Editing a nanobody against UPF0235 protein BAL199_14277

The target is UPF0235 protein BAL199_14277 from Alphaproteobacteria: MSVITPFQAGPGGVRAAVKVTPKAAADRIRGVVQDEAGVAWLQVSVTAVPEDGRANKAVTALLAKRWRVPKSSIEIVQGTTERRKVLLVRSDDTAALTARLQTWLTSEGTSA

The starting nanobody, numbered sequentially along its chain, is: EVQLVESGGGVVQPGRSLRLSCAASGFTFSKSIMHWVRQAPGKGLEWIGNIDSKGWALYNPSLKSLVTISRDDSTNTLYLQMNSLRAEDTAIYYCARAKSDDSVGTGPSYLDSWGKGTLVTVSS

Predicted complex (target, then binder):
Amino acid sequence: MSVITPFQAGPGGVRAAVKVTPKAAADRIRGVVQDEAGVAWLQVSVTAVPEDGRANKAVTALLAKRWRVPKSSIEIVQGTTERRKVLLVRSDDTAALTARLQTWLTSEGTSA
Amino acid sequence: EVQLVESGGGVVQPGRSLRLSCAASGFTFSKSIMHWVRQAPGKGLEWIGNIDSKGWALYNPSLKSLVTISRDDSTNTLYLQMNSLRAEDTAIYYCARAKSDDSVGTGPSYLDSWGKGTLVTVSS
Repeated sequence: MSVITPFQAGPGGVRAAVKVTPKAAADRIRGVVQDEAGVAWLQVSVTAVPEDGRANKAVTALLAKRWRVPKSSIEIVQGTTERRKVLLVRSDDTAALTARLQTWLTSEGTSA
Repeated sequence: EVQLVESGGGVVQPGRSLRLSCAASGFTFSKSIMHWVRQAPGKGLEWIGNIDSKGWALYNPSLKSLVTISRDDSTNTLYLQMNSLRAEDTAIYYCARAKSDDSVGTGPSYLDSWGKGTLVTVSS
């Protein structure tokens, strides 16, 4: 069984749909959920408060570490002040990054 | 007042391509997140995708391979390119504006202004 993916390849990199829970007990990745439109959201919790960009910085740092990409390659492109966010992970080889993130998702996100 | 006017609909044969336009006025289009939504006869609303102020689009995964959303901020126009049209793509196609310039919700409750729609009929 395949997992519906929060990753969509596009110009300049991979977009990642992420749903953030701030002020959580721990920084963690909690799996994937779908909304009513069928869009998959990677659930991420961070201990940081949702003020002054702190939660956004915590999410970026957590995901950079887990995805093994430079923190500077991640930009929040939609939902800067919302819990649902779209991140861009910049890459010179979008196909390779997409494949790597899909493999990461299968090993980290959900089990068949 | 906010106005969104879709155009480009009509009757097309299966397998063909069609580009829809949405002319926007009454707000700062270049800062907005814009959406396309469709409604097939007898069916509910189906979200197609959105595009943010930087030109980044997010798509309904079931439609991603068939559609491309683009925008031209110099003409305040939103576009939907549709390829390899099928009979099931027959619908009224609406453009809509997100409630805020930073909202990424995909349901109708996240949208505050709608056009009247343009009918696309895919008929063999």

All structures and binding outcomes here are computed predictions, with none measured in the laboratory.

Would changing the binder's valine 104 to leucine, in CDR3, hurt how it sticks to the target?

Result: No, it is predicted to have no real effect. Val104 rests against the target's Trp41, Gln78 and Arg84, and leucine keeps these partners while also reaching Lys85. Elsewhere, the binder's Tyr59 loses its backbone hydrogen bond to target Gln8. The starting design remains the current lead.

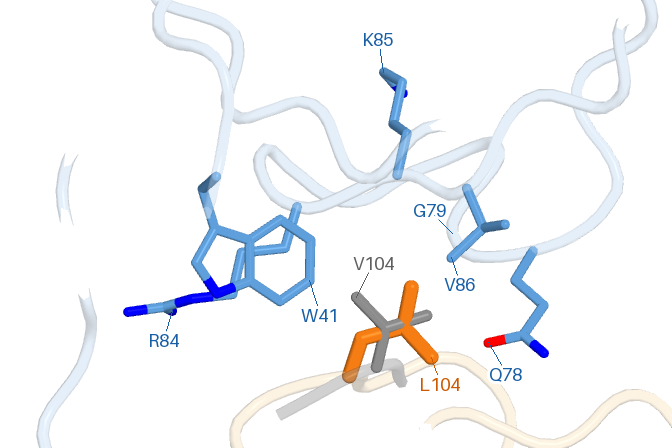
Valine 104 to leucine, with the old side chain gray, the new one orange, and target residues including Trp41, Gln78, Arg84 and Lys85 blue. The close-ups each come from a single predicted structure, whose polar contacts are dashed; the text follows the consensus of the predictions, so the two can differ.

Does changing the same valine 104 to tyrosine weaken or strengthen the binder's grip?

Result: It weakens the predicted grip. Where valine fitted against the target's Trp41, Gln78 and Arg84, this mutant cannot be placed reliably on the target. The aromatic ring may need more room than the site offers, and valine stays.

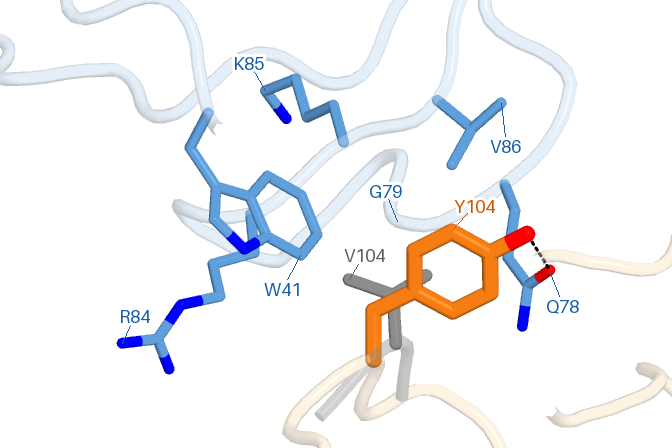
Valine 104 to tyrosine, beside target Trp41, Gln78 and Arg84.

Is it deleterious to change the binder's tryptophan 56 to tyrosine in CDR2, together with tyrosine 110 to glutamate in CDR3?

Result: No, the pair is predicted to be advantageous. Trp56 lay against the target's Pro11, Arg15, Val77 and Leu88, with a backbone hydrogen bond to Gln78. Tyr56 keeps all of that packing except Pro11, and its backbone bond goes to Arg15.

Position 110 only grazes target Arg84 before and after, although glutamate's charge complements that arginine. Neither edit can be credited alone, and both are carried forward in the new lead.

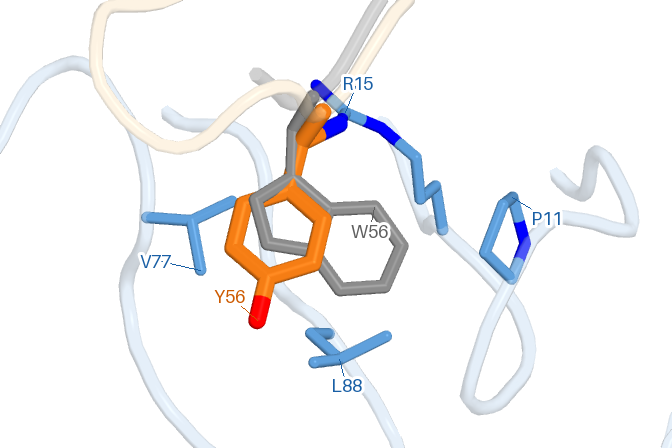
Tryptophan 56 to tyrosine, among target Pro11, Arg15, Val77 and Leu88.

What happens to recognition of the target if we return the binder's tyrosine 56 to tryptophan and also change valine 104 to tyrosine?

Result: Predicted recognition suffers greatly. In the current lead, Tyr56 sits on the target's Arg15, Val77 and Leu88, and Val104 on Trp41, Gln78 and Arg84, but the mutant yields no trustworthy complex to compare. Tyrosine at 104 was already harmful alone, so it is a likely contributor. Neither edit is kept.

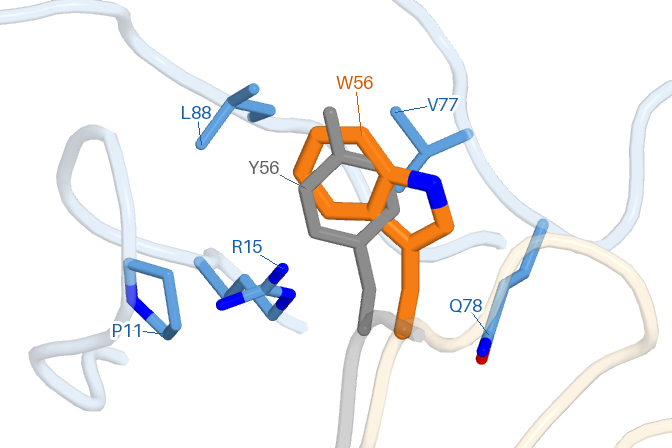
Tyrosine 56 to tryptophan, near target Pro11, Arg15, Val77 and Leu88.

Would binding be hurt by changing tyrosine 56 to leucine and alanine 57 to tyrosine, side by side in the binder's CDR2?

Result: Yes, it is predicted to be hurt. Leu56 still meets the target's Arg15 and Val77 but loses Leu88 and the backbone bond to Arg15. Tyr57 settles against target Pro11, whereas alanine only brushed Arg15. The new contact may not repay the loss of the ring at 56, though the edits cannot be separated. The current lead stands.

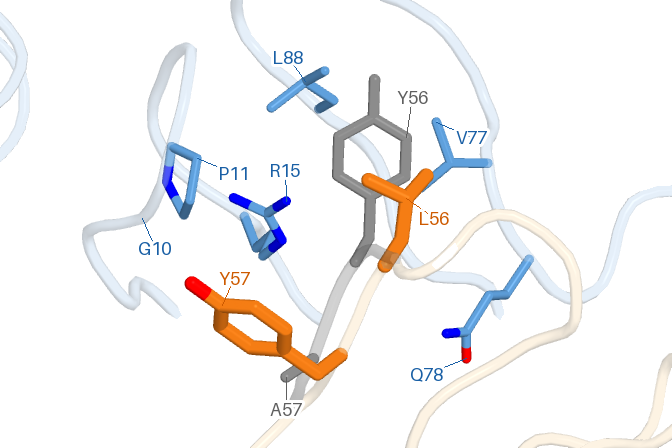
Tyrosine 56 to leucine and alanine 57 to tyrosine, with target Pro11, Arg15, Val77 and Leu88.

Can you tell whether changing the binder's valine 104 to alanine weakens or strengthens its grip?

Result: It strengthens the predicted grip by a wide margin. Alanine gives up the target's Trp41 but stays against Gln78 and Arg84. Meanwhile, the binder's Asp102 gains a hydrogen bond to target Thr80, and its Glu110 forms a salt bridge with target Arg84. A smaller side chain plausibly lets CDR3 settle so that other residues reach their partners. This mutant becomes the current lead.

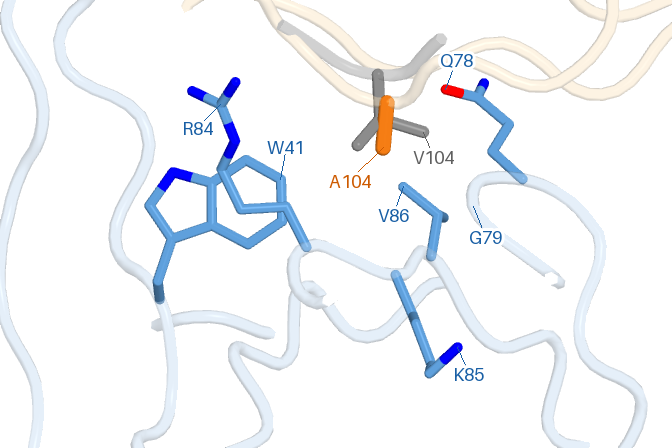
Valine 104 to alanine, beside target Trp41, Gln78 and Arg84.

Is changing glycine 105 to tryptophan, one step along the binder's CDR3, deleterious to binding?

Result: Yes, it is predicted to be highly deleterious. Glycine made only glancing contact with the target's Arg84, while tryptophan presses against both Asp35 and Arg84. However, that arginine loses its packing with the binder's Ala104 and its salt bridge with Glu110. The added bulk seems to disturb the fit of the loop, and the edit is dropped.

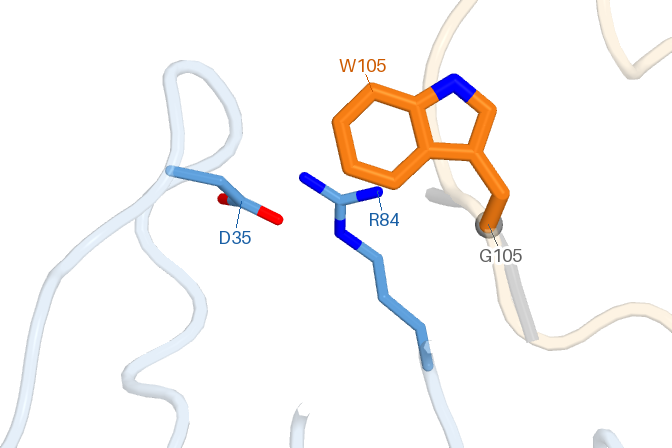
Glycine 105 to tryptophan, with target Asp35 and Arg84.

How does changing serine 100 to tyrosine, also in CDR3, affect the binder's recognition of its target?

Result: Recognition is expected to suffer badly. Either side chain only skims the target's Glu82. Elsewhere, the binder's Asp102 loses its hydrogen bond to target Thr80, and its Glu110 comes close to target Glu82, putting two negative charges together. The damage may therefore be indirect, through a shift of the loop. Serine stays.

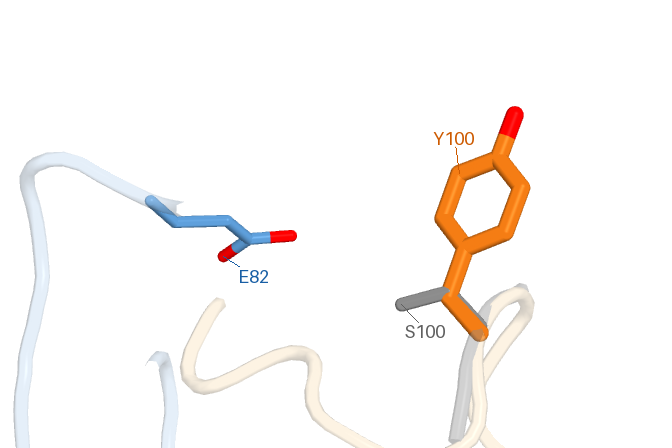
Serine 100 to tyrosine, near target Glu82.

Would changing aspartate 102 to glycine and alanine 104 to glutamine, both in CDR3, hurt how the binder sticks?

Result: Yes, it is predicted to hurt severely. Asp102 was hydrogen bonded to the backbone of the target's Gly79, Thr80 and Thr81, and to both threonine side chains, while Ala104 lay against Gln78 and Arg84. The mutant has no dependable bound arrangement. Glycine cannot supply aspartate's side-chain bonds and glutamine may crowd its site, so either could be responsible. Both are discarded.

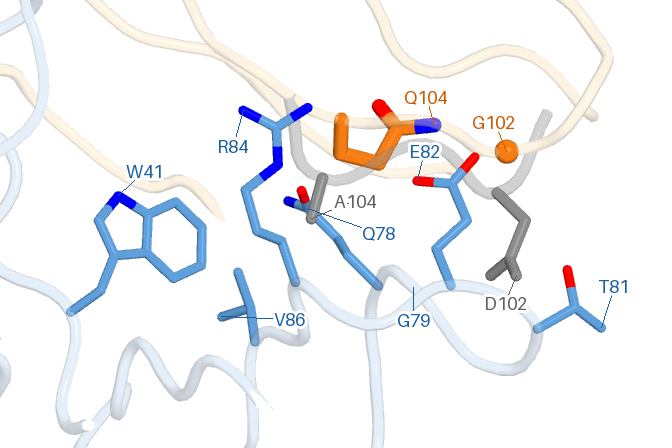
Aspartate 102 to glycine and alanine 104 to glutamine, laid onto the earlier design's pose near target Gln78, Gly79, Thr81 and Arg84.

Does the grip weaken or strengthen when we change serine 109 to aspartate in the binder's CDR3?

Result: Neither, as the predicted grip is essentially unchanged. Neither residue keeps a lasting contact with the target. The binder's Glu110 again approaches the like-charged target Glu82, which suggests that this approach alone is not very costly. The current lead is retained.

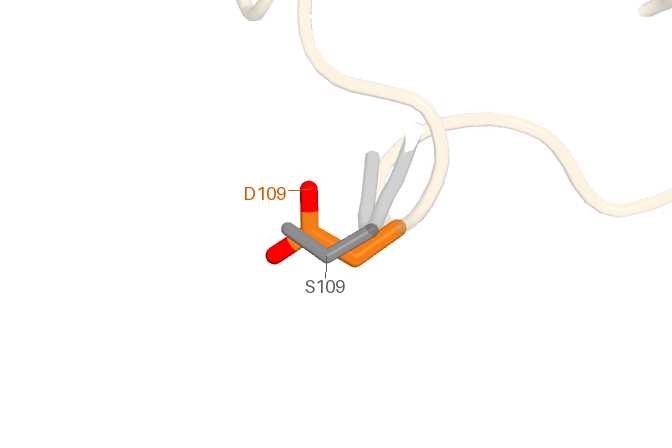
Serine 109 to aspartate, with no target residue close enough to be drawn.

Is it deleterious to change the binder's tyrosine 56 to threonine in CDR2 along with threonine 106 to phenylalanine in CDR3?

Result: Yes, strongly so in the prediction. The edits remove both the ring that covered the target's Arg15, Val77 and Leu88 and the threonine that hydrogen bonded to its Asp35. No convincing complex emerges, so we cannot say how the cost is shared between the two patches. Neither edit goes forward.

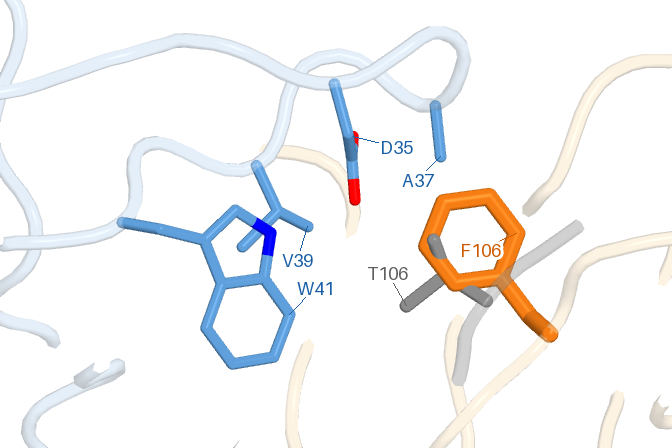
Threonine 106 to phenylalanine, laid onto the earlier design's pose near target Asp35, Ala37, Val39 and Trp41.

What is the effect on recognition of changing only the binder's threonine 106 to glycine?

Result: Modelled recognition suffers sharply. Thr106 hydrogen bonded to the target's Asp35, and with glycine the binder's placement becomes uncertain. A hydroxyl is a good partner for a carboxylate, and glycine both removes it and may loosen the loop. Threonine stays.

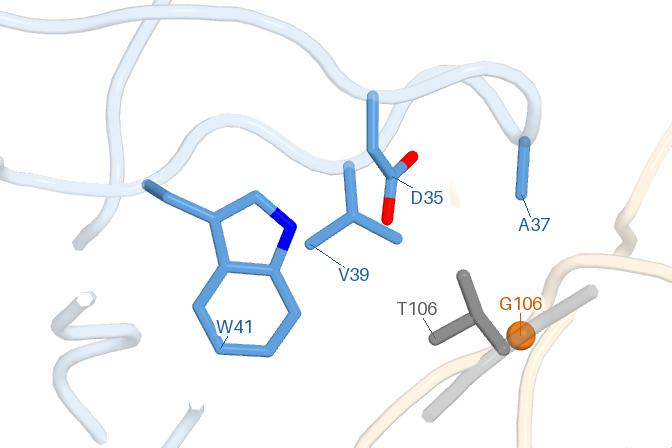
Threonine 106 to glycine, with target Asp35, Ala37, Val39 and Trp41.

Would changing the binder's glycine 105 to aspartate hurt how it sticks to the target?

Result: Yes, it is predicted to hurt a great deal. Where glycine hardly met the target's Arg84, aspartate forms a salt bridge with it, while the binder's Glu110 loses its own. Since tryptophan also fared poorly here, the loop may depend on glycine's small size or backbone freedom. The current lead keeps glycine.

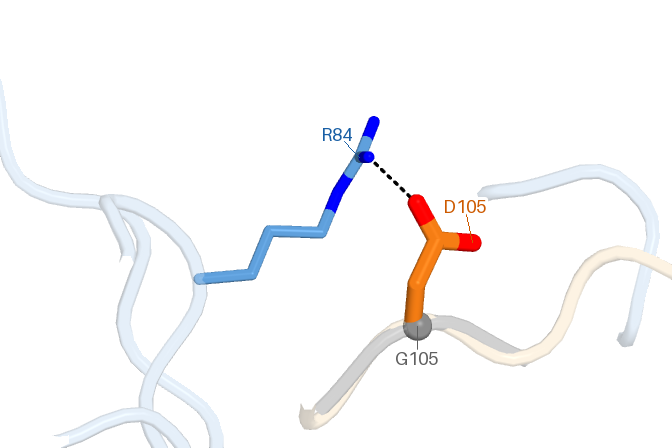
Glycine 105 to aspartate, beside target Arg84.

Can you say whether changing the binder's alanine 104 to tyrosine weakens or strengthens the grip?

Result: It greatly weakens the computed grip. Alanine tucked against the target's Gln78 and Arg84, but the mutant finds no reliable position. Limited space would explain the series at 104, with alanine best, valine and leucine about equal, and the rigid tyrosine ring worst. Alanine stays.

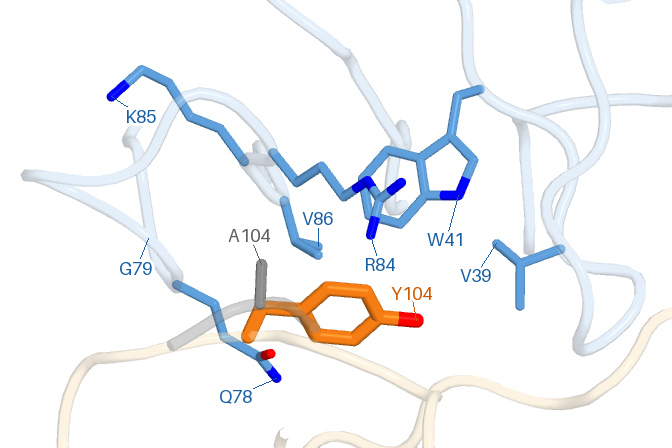
Alanine 104 to tyrosine, near target Trp41, Gln78, Arg84 and Lys85.

Is changing tyrosine 56 to glutamate in the binder's CDR2 deleterious to binding?

Result: Yes, it is expected to be very deleterious. Tyrosine spanned the target's Arg15, Val77 and Leu88, whereas the mutant's complex is too uncertain to read. Glutamate could in principle pair with the arginine, but it is probably a poor cover for the nonpolar valine and leucine. The edit is not kept.

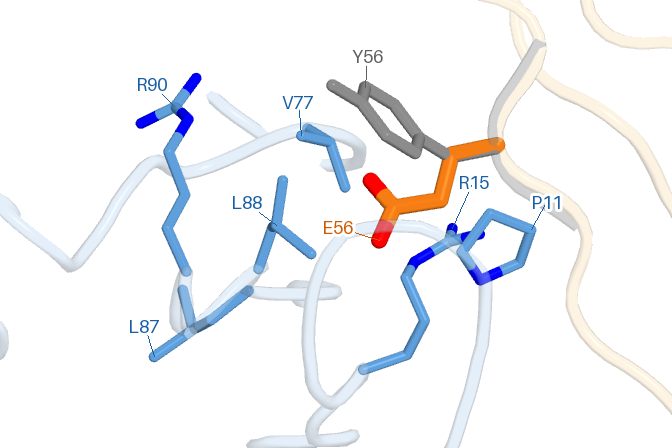
Tyrosine 56 to glutamate, laid onto the earlier design's pose near target Arg15, Val77, Leu88 and Arg90.

How does recognition respond if we change glutamate 110 to glycine in the binder's CDR3?

Result: Predicted recognition looks essentially the same. The salt bridge to the target's Arg84 disappears, and glycine makes no stable contact in its place. The bridge thus appears dispensable, and its loss is unlikely to explain the large penalties at binder position 105. The current lead keeps Glu110.

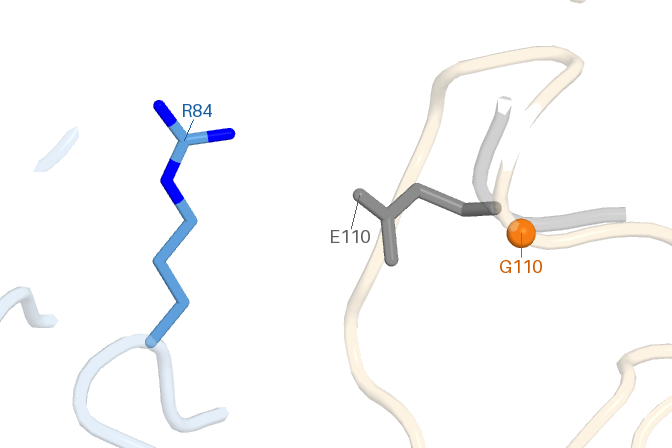
Glutamate 110 to glycine, with target Arg84.

Would it hurt binding to change the binder's tyrosine 59 to phenylalanine in CDR2 and threonine 106 to valine in CDR3?

Result: Yes, it is predicted to hurt. Each edit removes a hydroxyl. Phe59 preserves the backbone hydrogen bond to the target's Gln8, but Val106 loses the bond to Asp35 and only brushes that residue and Ala37. This points toward position 106, in line with the glycine mutant there, without isolating it. Both edits are left behind.

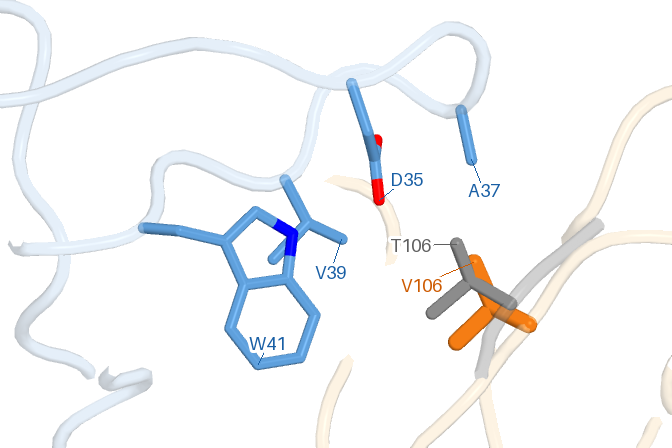
Threonine 106 to valine, near target Asp35, Ala37, Val39 and Trp41.

Does changing glycine 107 to serine in the binder's CDR3 weaken or strengthen its grip?

Result: It strengthens the predicted grip, and the mutant becomes the current lead. Neither glycine nor serine holds a steady contact with the target, so the contacts do not explain the gain. Serine might restrain the loop in a useful shape, but that is conjecture.

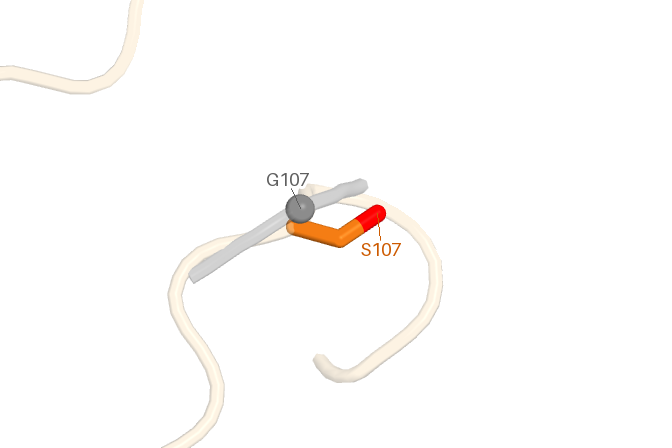
Glycine 107 to serine, with no target residue near enough to be shown.

The best design overall carries tryptophan 56 to tyrosine, valine 104 to alanine, glycine 107 to serine and tyrosine 110 to glutamate. It is predicted to bind far better than the starting nanobody, and its interface is modelled with confidence.

Its sequence is: EVQLVESGGGVVQPGRSLRLSCAASGFTFSKSIMHWVRQAPGKGLEWIGNIDSKGYALYNPSLKSLVTISRDDSTNTLYLQMNSLRAEDTAIYYCARAKSDDSAGTSPSELDSWGKGTLVTVSS

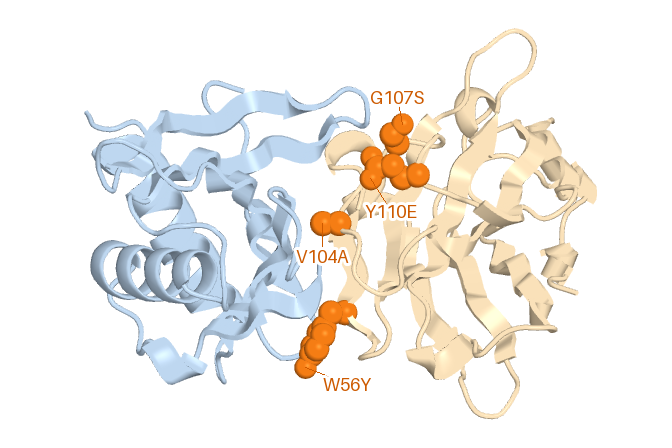
The whole final complex, with the target pale blue, the binder pale orange, and side chains that differ from the start as orange spheres.

What, then, does this target want from a binder? In CDR3, the predictions favor a small alanine at 104 against the target's Gln78, Arg84 and Lys85, glycine at 105, and threonine at 106 to hydrogen bond with target Asp35. They also favor serine at 107, which has no steady partner. The binder's Asp102 appears to anchor the target loop from Gly79 to Thr81, although it was never edited alone. Binder positions 109 and 110 look more forgiving.

In CDR2, the predictions favor an aromatic ring at 56, tyrosine in the best design, over the target's Arg15, Val77 and Leu88. Around it, the modelled interface pairs binder Lys54 with target Glu75, sets binder Ile33, Asn50 and Asp52 at target Gln78, and joins the backbone of binder Ala57 and Tyr59 to target Arg15 and Gln8. The framework's Trp47, Asn60 and Pro61 meet the target from Ala37 to Val39, though none of these supporting positions was probed on its own.

The predictions argue against tyrosine at binder positions 100 or 104, a bulky or acidic replacement for Gly105, glutamate at 56, and loss of the hydroxyl at 106. They favor preserving the fit of the whole CDR3 loop over adding a contact at any one residue.